# Interface replacements in an antibody Fv against a Sphingomonas ASCH domain protein

The target was an ASCH domain-containing protein from an unclassified Sphingomonas. Its site spanned strands, a helical stretch and neighboring loops, mixing acidic side chains with hydrophobic patches.

Target sequence: MKRIGLKSAYFPLVANGQKRSTIRAGAKTDLVGPAMLVAGSQSIAIAISEVVVKPYAALTEDDARLDGFASLAELIAALESFYPYLGPADPVSILHFEPMEITR

Starting Fv: VH: EVQLVQSGAEVKKPGASVKVSCKASGFGFTSSYMHWVRQRPGQGLEWIGWIDDYSRETMFDPKFQGKARITVDASISTAYLELSRLRSDDTAVYYCSRRAGKYWGQGTLVTVSS VL: AVVMTQTPLSLPVTLGQPASISCKSSQSLLRSDGSTRLNWFQQRPGQSPKRLIYLVSFRSSGVPDRFSGSGSGTDFTLKISRVEAEDLGVYYCWQYSLDPGTFGQGTKLEIK

Predicted complex (target, then binder):
């Protein structure tokens, strides 16, 4: 099972349903399947149901809200922190997921 | 929380074309695929094709190649299925679906009769 | 294209009893990345399909825990541990591991 790192601050957003995607630099073309989101000693089992690749500059407000951010500006600020050399034409991957622990 | 709302029923004559719409409500388009599925009366589900709503790349089942065309208008979060050269055996309910089947439209009945 | 074969095509059941539906593919659905993109849908009369199970074994949100999926390679199974009246309808497997995505023929679940 793939292990995917997640900043601890985002873990509650996954648990409460506000975050249903994670965005990674690069064209991550074959990530569909079961995975574990890991934040230190915390983890949650998820299923990545769909991966979509597009340029960094093509991210939208809707992408940001699904990712758990209030705005595109906030998403971009976070991505710049993680990927300081990511240019506007560089690919990003949007990993759509469903967390199994909160689907009761 | 995405809802898919499709256009209303259509009645067409053989040889005509039809264009069915599927509007994503809620968040709109969130960089995903839109699938189209057919169900003829009393029969099972048949996959038609998909479109990537960003790149506009499409993929079709071979039996719909040249018959079906899929497009999007991202400004109104809407995908379209166009069917040409309609025959009576194209009579079916047509569904849109998103997020690998997590969301489905309500279906659009297309009736083709002389 | 991958052919998905469901058995049985008609499944009469007694309420409260288990049910099992098989879906077999003409090719392995295991992708090089280790994923298997096989979903199960329920369709009640006059309604749109509803996803029950995705990626072989994951239950969609709001689906009762009496539904489970399993399998690998070419052989997949949907199980209902205790059939309830609301479970009546037609069940479809769908693969999208290989383009074009393909459905099974459907299995009609009906009360004896």
């Amino acid at each position: 099972m793939k292990r995917i790192g997640l900043k601890s601050a985002y873990f509650p957003l996954v648990a409460n349903g506000q975050k249903r995607s994670t965005i990674r630099a690069g064209a991550k073309t074959d990530l569909v399947g079961p995975a574990m989101l890991v934040a230190g000693s915390q983890s949650i089992a998820i299923a990545i149901s769909e991966v979509v690749v597009k340029p960094y500059a093509a991210l939208t407000e809707d992408d940001a809200r699904l990712d758990g951010f209030a705005s595109l500006a906030e998403l971009i600020a976070a991505l710049e922190s993680f990927y300081p050399y990511l240019g506007p034409a560089d690919p990003v991957s949007i990993l759509h997921f469903e967390p199994m622990e909160i689907t009761r | 929380e995405v809802q898919l709302v499709q256009s209303g029923a259509e009645v067409k004559k053989p040889g005509a074309s039809v264009k069915v719409s599927c509007k994503a409500s809620g968040f709109g388009f969130t960089s995903s695929y839109m699938h189209w599925v057919r169900q003829r009366p009393g029969q099972g589900l048949e996959w038609i094709g998909w479109i990537d709503d960003y790149s506009r790349e499409t993929m079709f089942d071979p039996k719909f190649q040249g018959k079906a065309r899929i497009t999007v208008d991202a400004s109104i979060s809407t995908a379209y299925l166009e069917l040409s050269r309609l025959r009576s055996d194209d009579t079916a309910v047509y569904y849109c679906s998103r997020r690998a089947g997590k969301y489905w439209g309500q279906g659009t009945l297309v009736t083709v009769s002389s | 294209a991958v052919v998905m074969t469901q058995t049985p095509l008609s499944l009469p059941v007694t309420l409260g009893q288990p049910a099992s539906i098989s879906c077999k593919s003409s090719q392995s659905l295991l992708r090089s990345d280790g994923s298997t993109r096989l979903n199960w849908f329920q369709q009640r009369p006059g309604q749109s399909p509803k996803r029950l199970i995705y990626l072989v074994s994951f239950r969609s949100s709001g689906v009762p825990d009496r539904f489970s999926g399993s399998g690998s390679g070419t052989d997949f199974t949907l199980k209902i541990s205790r059939v309830e009246a609301e479970d009546l309808g037609v069940y479809y497997c769908w693969q999208y591991s290989l383009d074009p995505g393909t459905f099974g023929q459907g299995t009609k679940l009906e009360i004896k």

All structures and outcomes came from computational prediction, and real binding may differ. Residues are numbered sequentially along each chain, without an antibody numbering scheme. Binder residues are labeled heavy or light, and each mutant was compared with the parent, the best design up to that point.

## Heavy D53->N + light R31->K

This mutant came out behind in the prediction and was dropped. Neither position held a steady target contact before or after. Elsewhere, heavy CDR-H1 contacts shifted and heavy S32 lost its hydrogen bond to target E50, so the cost may have been indirect.

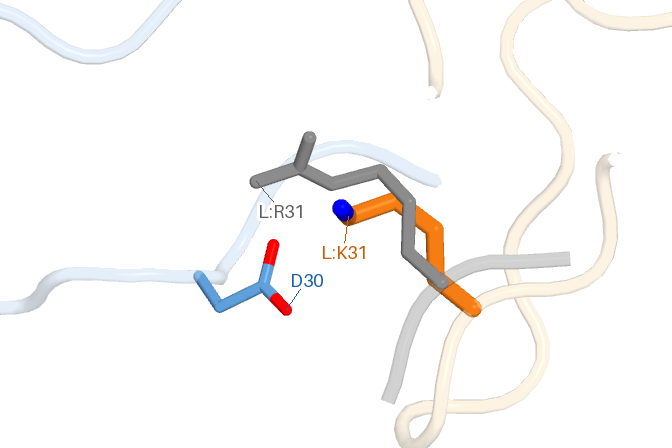
Light R31->K is shown near target D30, with the old side chain gray, the new one orange and the target blue. Dashes in these pictures mark polar contacts in a single prediction; the text goes by what most predictions agree on, which may be fewer bonds.

## Light Y96->Q

Predicted affinity was lower with light Y96->Q in CDR-L3, so tyrosine stayed. The ring had only grazed target S49, and glutamine made no steady contact. So small a loss hardly explains the result, though the ring may have supported the loop.

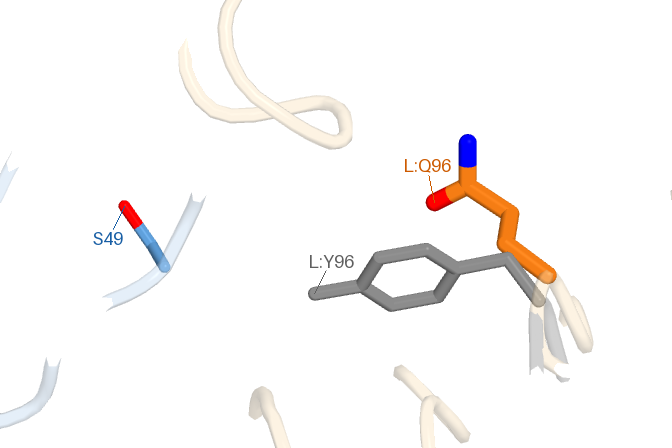
Light Y96->Q is shown beside target S49.

## Heavy F29->L + light D33->N + light F58->M

These replacements were predicted to stabilize the complex, and the mutant became the parent. In CDR-L1, light D33 had placed a negative charge near target D30. Neutral asparagine hydrogen-bonded to the backbone of target D30 and V32, plausibly trading repulsion for a polar fit.

In CDR-L2, light M58 kept the packing against target P34 and M100 but not A47. Heavy L29 lost a marginal contact with target D62. The individual contributions could not be separated here.

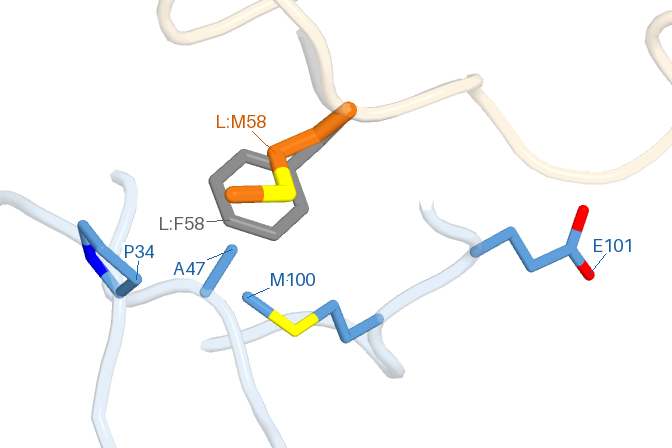
Light F58->M is shown with target P34, A47, M100 and E101.

## Light Y54->F + light M58->I

The pair was predicted to boost binding and was carried forward. Framework residue light 54 still lay against target A47 and E98 without its hydroxyl. Light I58 exchanged target P34 for A47 while keeping M100. A less polar ring and a branched aliphatic side chain may suit this largely hydrophobic patch, though neither was tested alone.

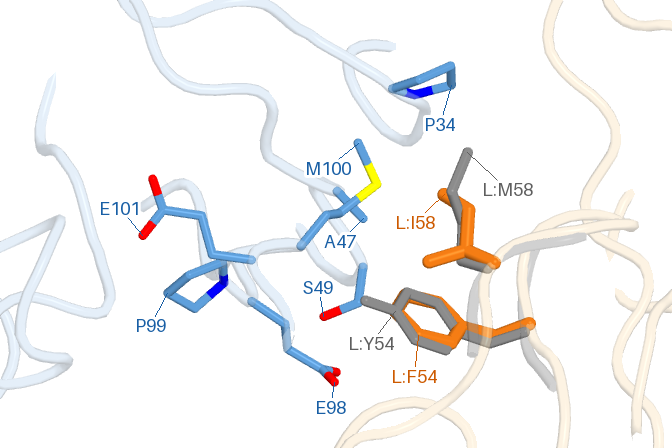
Light M58->I + light Y54->F are shown with target P34, A47, S49 and E98 through E101.

## Light N33->D + light I58->M

This double reversion was expected to be a weaker binder and was discarded. Light D33 lost the hydrogen bonds to the target backbone, as did light S35, and light R31 and R37 lost their salt bridges to target D30. Light M58 added contact with target P34, which made the restored negative charge the likelier cause.

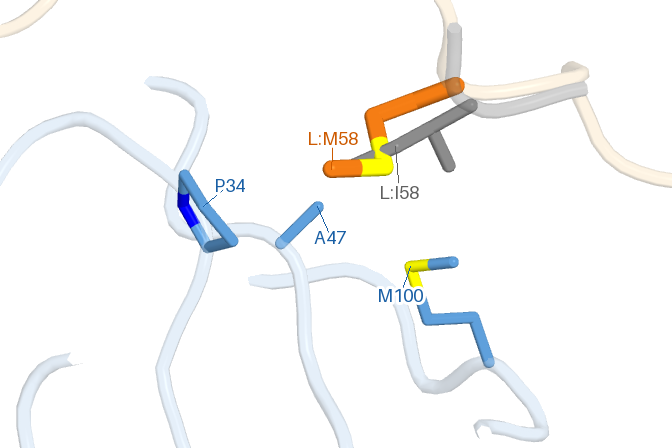
Light I58->M is shown against target P34, A47 and M100.

## Light S32->R

Light S32->R left predicted affinity about the same, and the parent stood. Serine had hydrogen-bonded to target D30, whereas arginine only brushed it, forming no salt bridge despite its complementary charge.

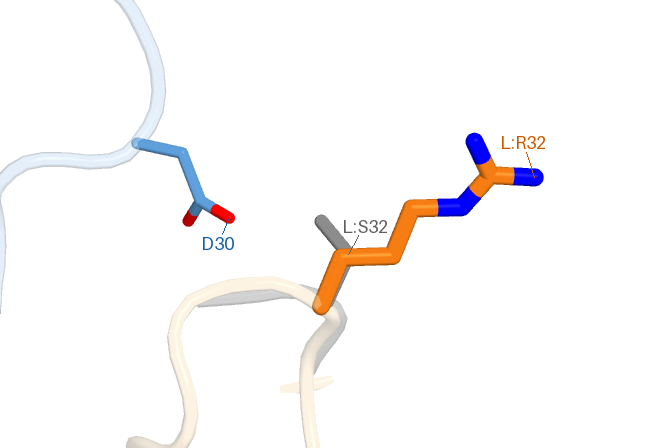
Light S32->R is shown beside target D30.

## Heavy R99->Y

Heavy R99->Y in CDR-H3 was predicted to destabilize the complex, so arginine was retained. Tyrosine preserved the packing against target H96 but gave up the salt bridge to target E50. New contacts elsewhere, including a hydrogen bond from light Y96 to the backbone of target S49, apparently did not make up for the charge pair.

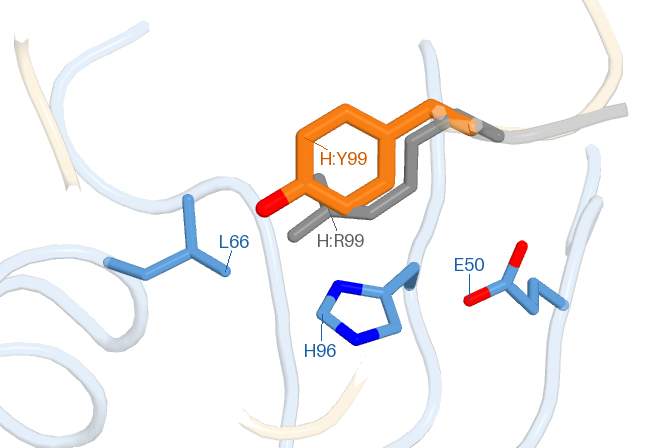
Heavy R99->Y is shown with target E50, L66 and H96.

## Heavy T30->I

Heavy T30->I in CDR-H1 came out level in the prediction and was not adopted. A hydrogen bond to target D63 gave way to packing against D62 and L66 on the target helix, seemingly an even exchange.

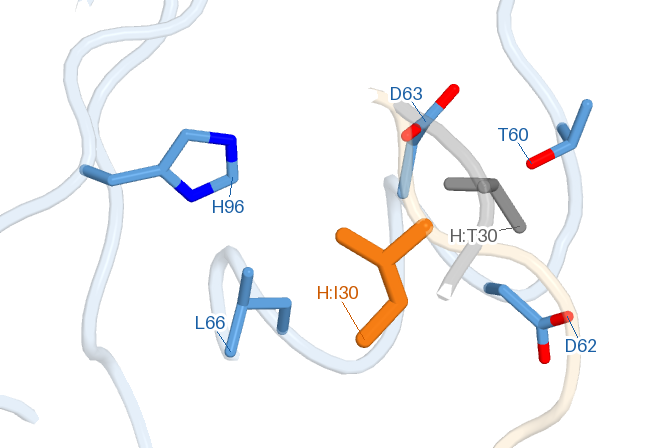
Heavy T30->I is shown with target T60, D62, D63, L66 and H96.

## Light S32->D

Binding was predicted to change little with light S32->D, and serine stayed. Aspartate lost the hydrogen bond to target D30 and scarcely reached that residue. Tolerance of either charge suggested a peripheral position.

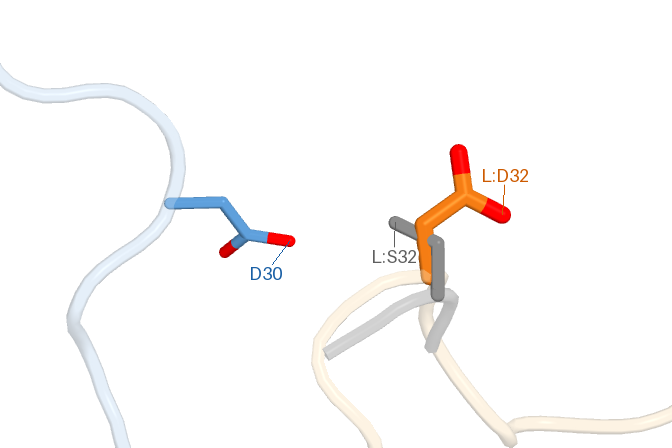
Light S32->D is shown beside target D30.

## Heavy T30->H

The heavy T30->H mutant was expected to bind about as well as the parent, which was kept. Histidine rested against target D62, and heavy S31 took over hydrogen bonding to target D63. As with isoleucine, the threonine hydroxyl appeared dispensable.

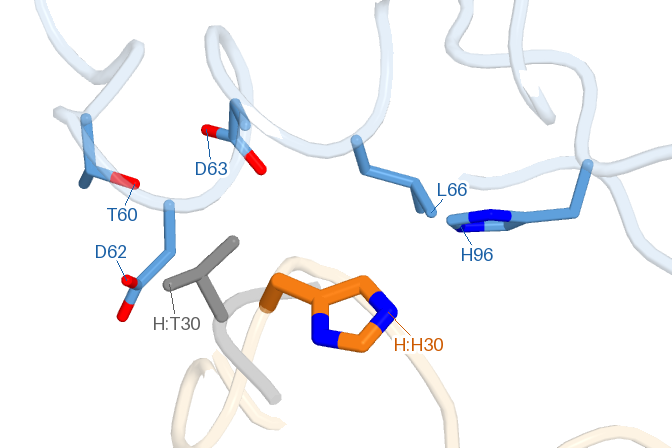
Heavy T30->H is shown with target T60, D62, D63, L66 and H96.

## Light N33->F + light F54->I

Together these replacements were predicted to diminish binding, and neither was kept. Light F33 still touched target D30 but had no side-chain amide to bond with the target backbone, and light R37 lost its salt bridge to that aspartate. The smaller light I54 reached target A47 but no longer E98. Either site could have been responsible.

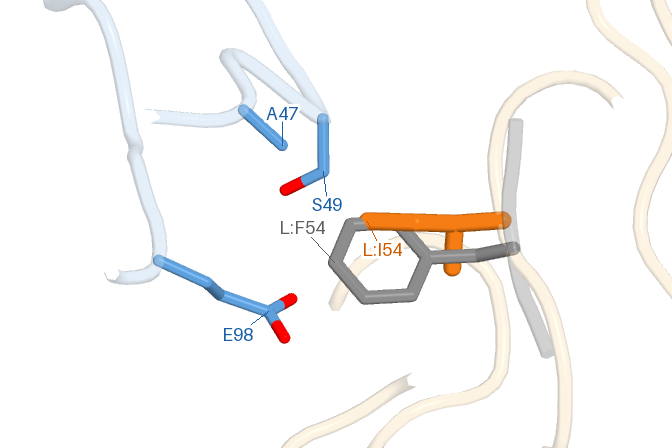
Light F54->I is shown with target A47, S49 and E98.

## Heavy G28->I + heavy Y54->V + heavy K102->F

Predicted affinity was lower for this mutant, leaving the parent in place. In CDR-H2, heavy Y54 had covered target K54, P55 and A58, of which valine reached only K54. Heavy F102 removed a positive charge near target E98 and made little contact there, while heavy position 28 stayed marginal to target D62. Lost packing and poorer charge matching were both plausible causes.

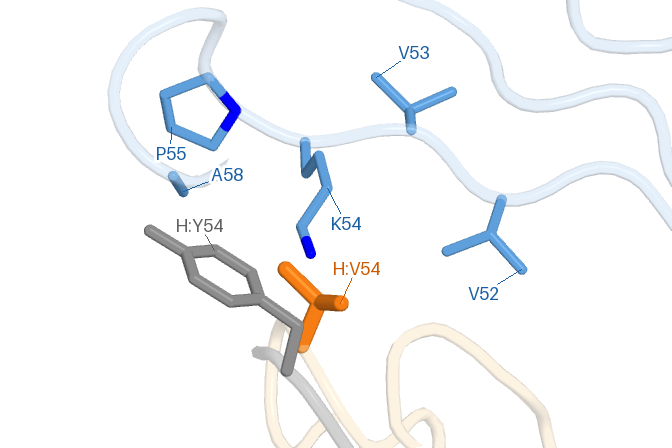
Heavy Y54->V is shown with target V52, V53, K54, P55 and A58.

## Heavy F27->Y + light R31->Y + light F54->N

The combination came out behind in the prediction and was set aside. Light Y31 could not maintain the salt bridge to target D30, and the one from light R37 also disappeared. Light N54 only skimmed target A47, S49 and E98, where the ring had sat. Heavy Y27 added target L66 to its contact with R65, apparently too little to compensate.

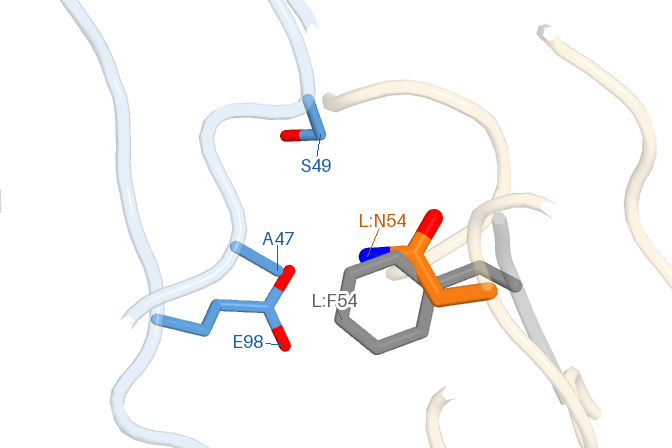
Light F54->N is shown with target A47, S49 and E98.

## Heavy S31->Y + light F54->W

This mutant was expected to be a much weaker binder and was rejected. Heavy S31 had hydrogen-bonded to target K54 and made a backbone hydrogen bond with target H96. Tyrosine lost these and only grazed target V52 and K54, suggesting that it did not fit the serine's place. Light W54 extended its contacts to target I48 and S49, but its bulk may also have contributed to the decline.

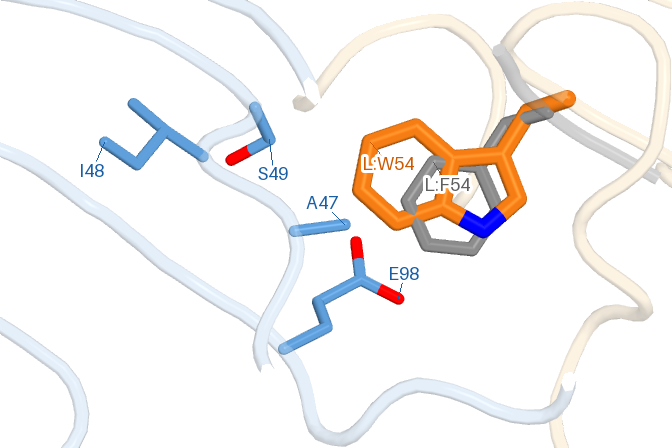
Light F54->W is shown with target A47, I48, S49 and E98.

## Light S35->T + light L55->I

Predicted affinity was essentially unchanged, and the parent remained. Light T35 kept a hydroxyl and the hydrogen bond to the backbone of target V32. Light I55 lay against target G33 as leucine had, consistent with conservative exchanges at both positions.

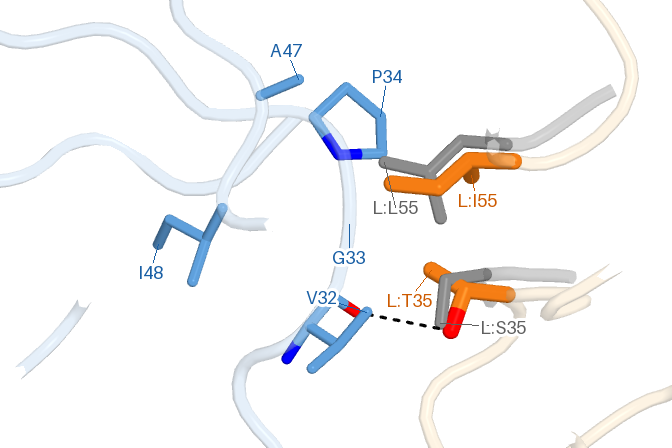
Light L55->I + light S35->T are shown with target V32, G33, P34, A47 and I48.

## Heavy L29->F

Restoring phenylalanine at heavy 29 was predicted to stabilize the complex, and this mutant became the parent. Neither side chain steadily touched the target, so contacts did not explain the gain; the ring may have supported CDR-H1 from within. The result suggested that the earlier mutant containing heavy F29->L owed its advantage to its light-chain replacements.

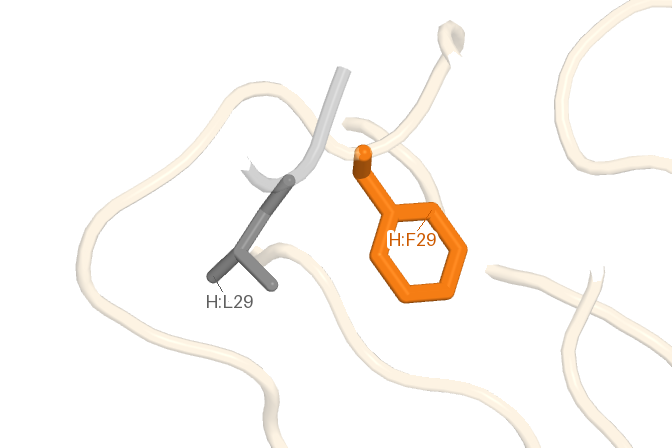
Heavy L29->F is shown with no target residue close enough to draw.

## Light L55->I + light R59->Y

This CDR-L2 pair came out about even in the prediction and was not carried forward. Light I55 again lay against target G33. Light Y59 exchanged a salt bridge to target E101 for a backbone hydrogen bond with it and packing along target E101, I102 and T103. The broader contact may simply have offset the lost charge pair.

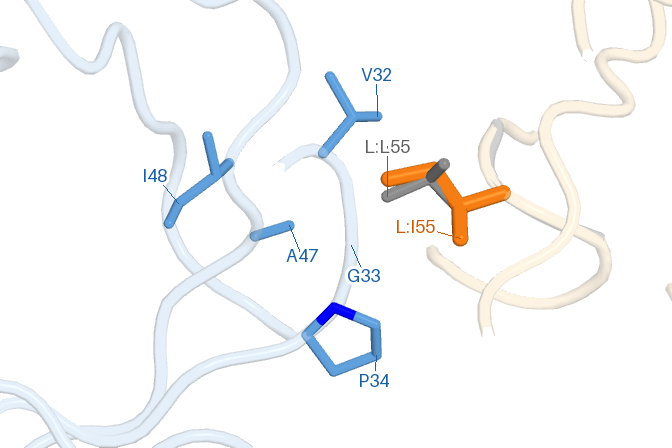
Light L55->I is shown with target V32, G33, P34, A47 and I48.

## Final design and target preferences

The best design was the parent produced by heavy L29->F, and its predicted affinity was far higher than that of the starting Fv. It carried light D33->N + light Y54->F + light F58->I, with the heavy chain back at its original sequence.

Final Fv: VH: EVQLVQSGAEVKKPGASVKVSCKASGFGFTSSYMHWVRQRPGQGLEWIGWIDDYSRETMFDPKFQGKARITVDASISTAYLELSRLRSDDTAVYYCSRRAGKYWGQGTLVTVSS VL: AVVMTQTPLSLPVTLGQPASISCKSSQSLLRSNGSTRLNWFQQRPGQSPKRLIFLVSIRSSGVPDRFSGSGSGTDFTLKISRVEAEDLGVYYCWQYSLDPGTFGQGTKLEIK

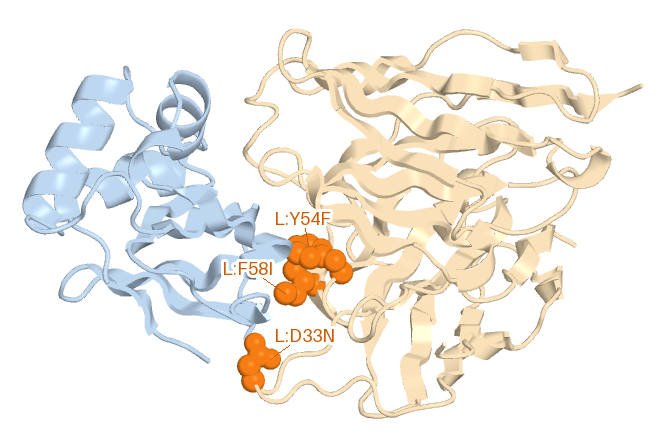
The final complex is shown with the target pale blue, the binder pale orange and side chains that differ from the start as orange spheres.

The predictions favored positive side chains facing the target's acidic residues: heavy R99 at target E50, light R31 and R37 at target D30, and light R51 and heavy K102 at target E98. Of these, only heavy R99 was tested alone. Beside target D30, they favored a neutral hydrogen-bonding side chain at light 33, with serine or threonine at light 35. The patch around target A47 and M100 was best matched by light F54 together with light I58. On the heavy chain, the favored design had a small polar S31, an aromatic Y54 across target K54, P55 and A58, and phenylalanine at position 29.

Heavy 30 and light 32 tolerated the replacements tried, whereas heavy F29 and light Y96 mattered despite little direct contact. The predictions argued against removing the charge at heavy 99. On the less certain evidence of combined replacements, they also disfavored an acidic or aromatic light 33, a bulky heavy 31, a small heavy 54, and a light 54 that was either nonaromatic or as large as tryptophan.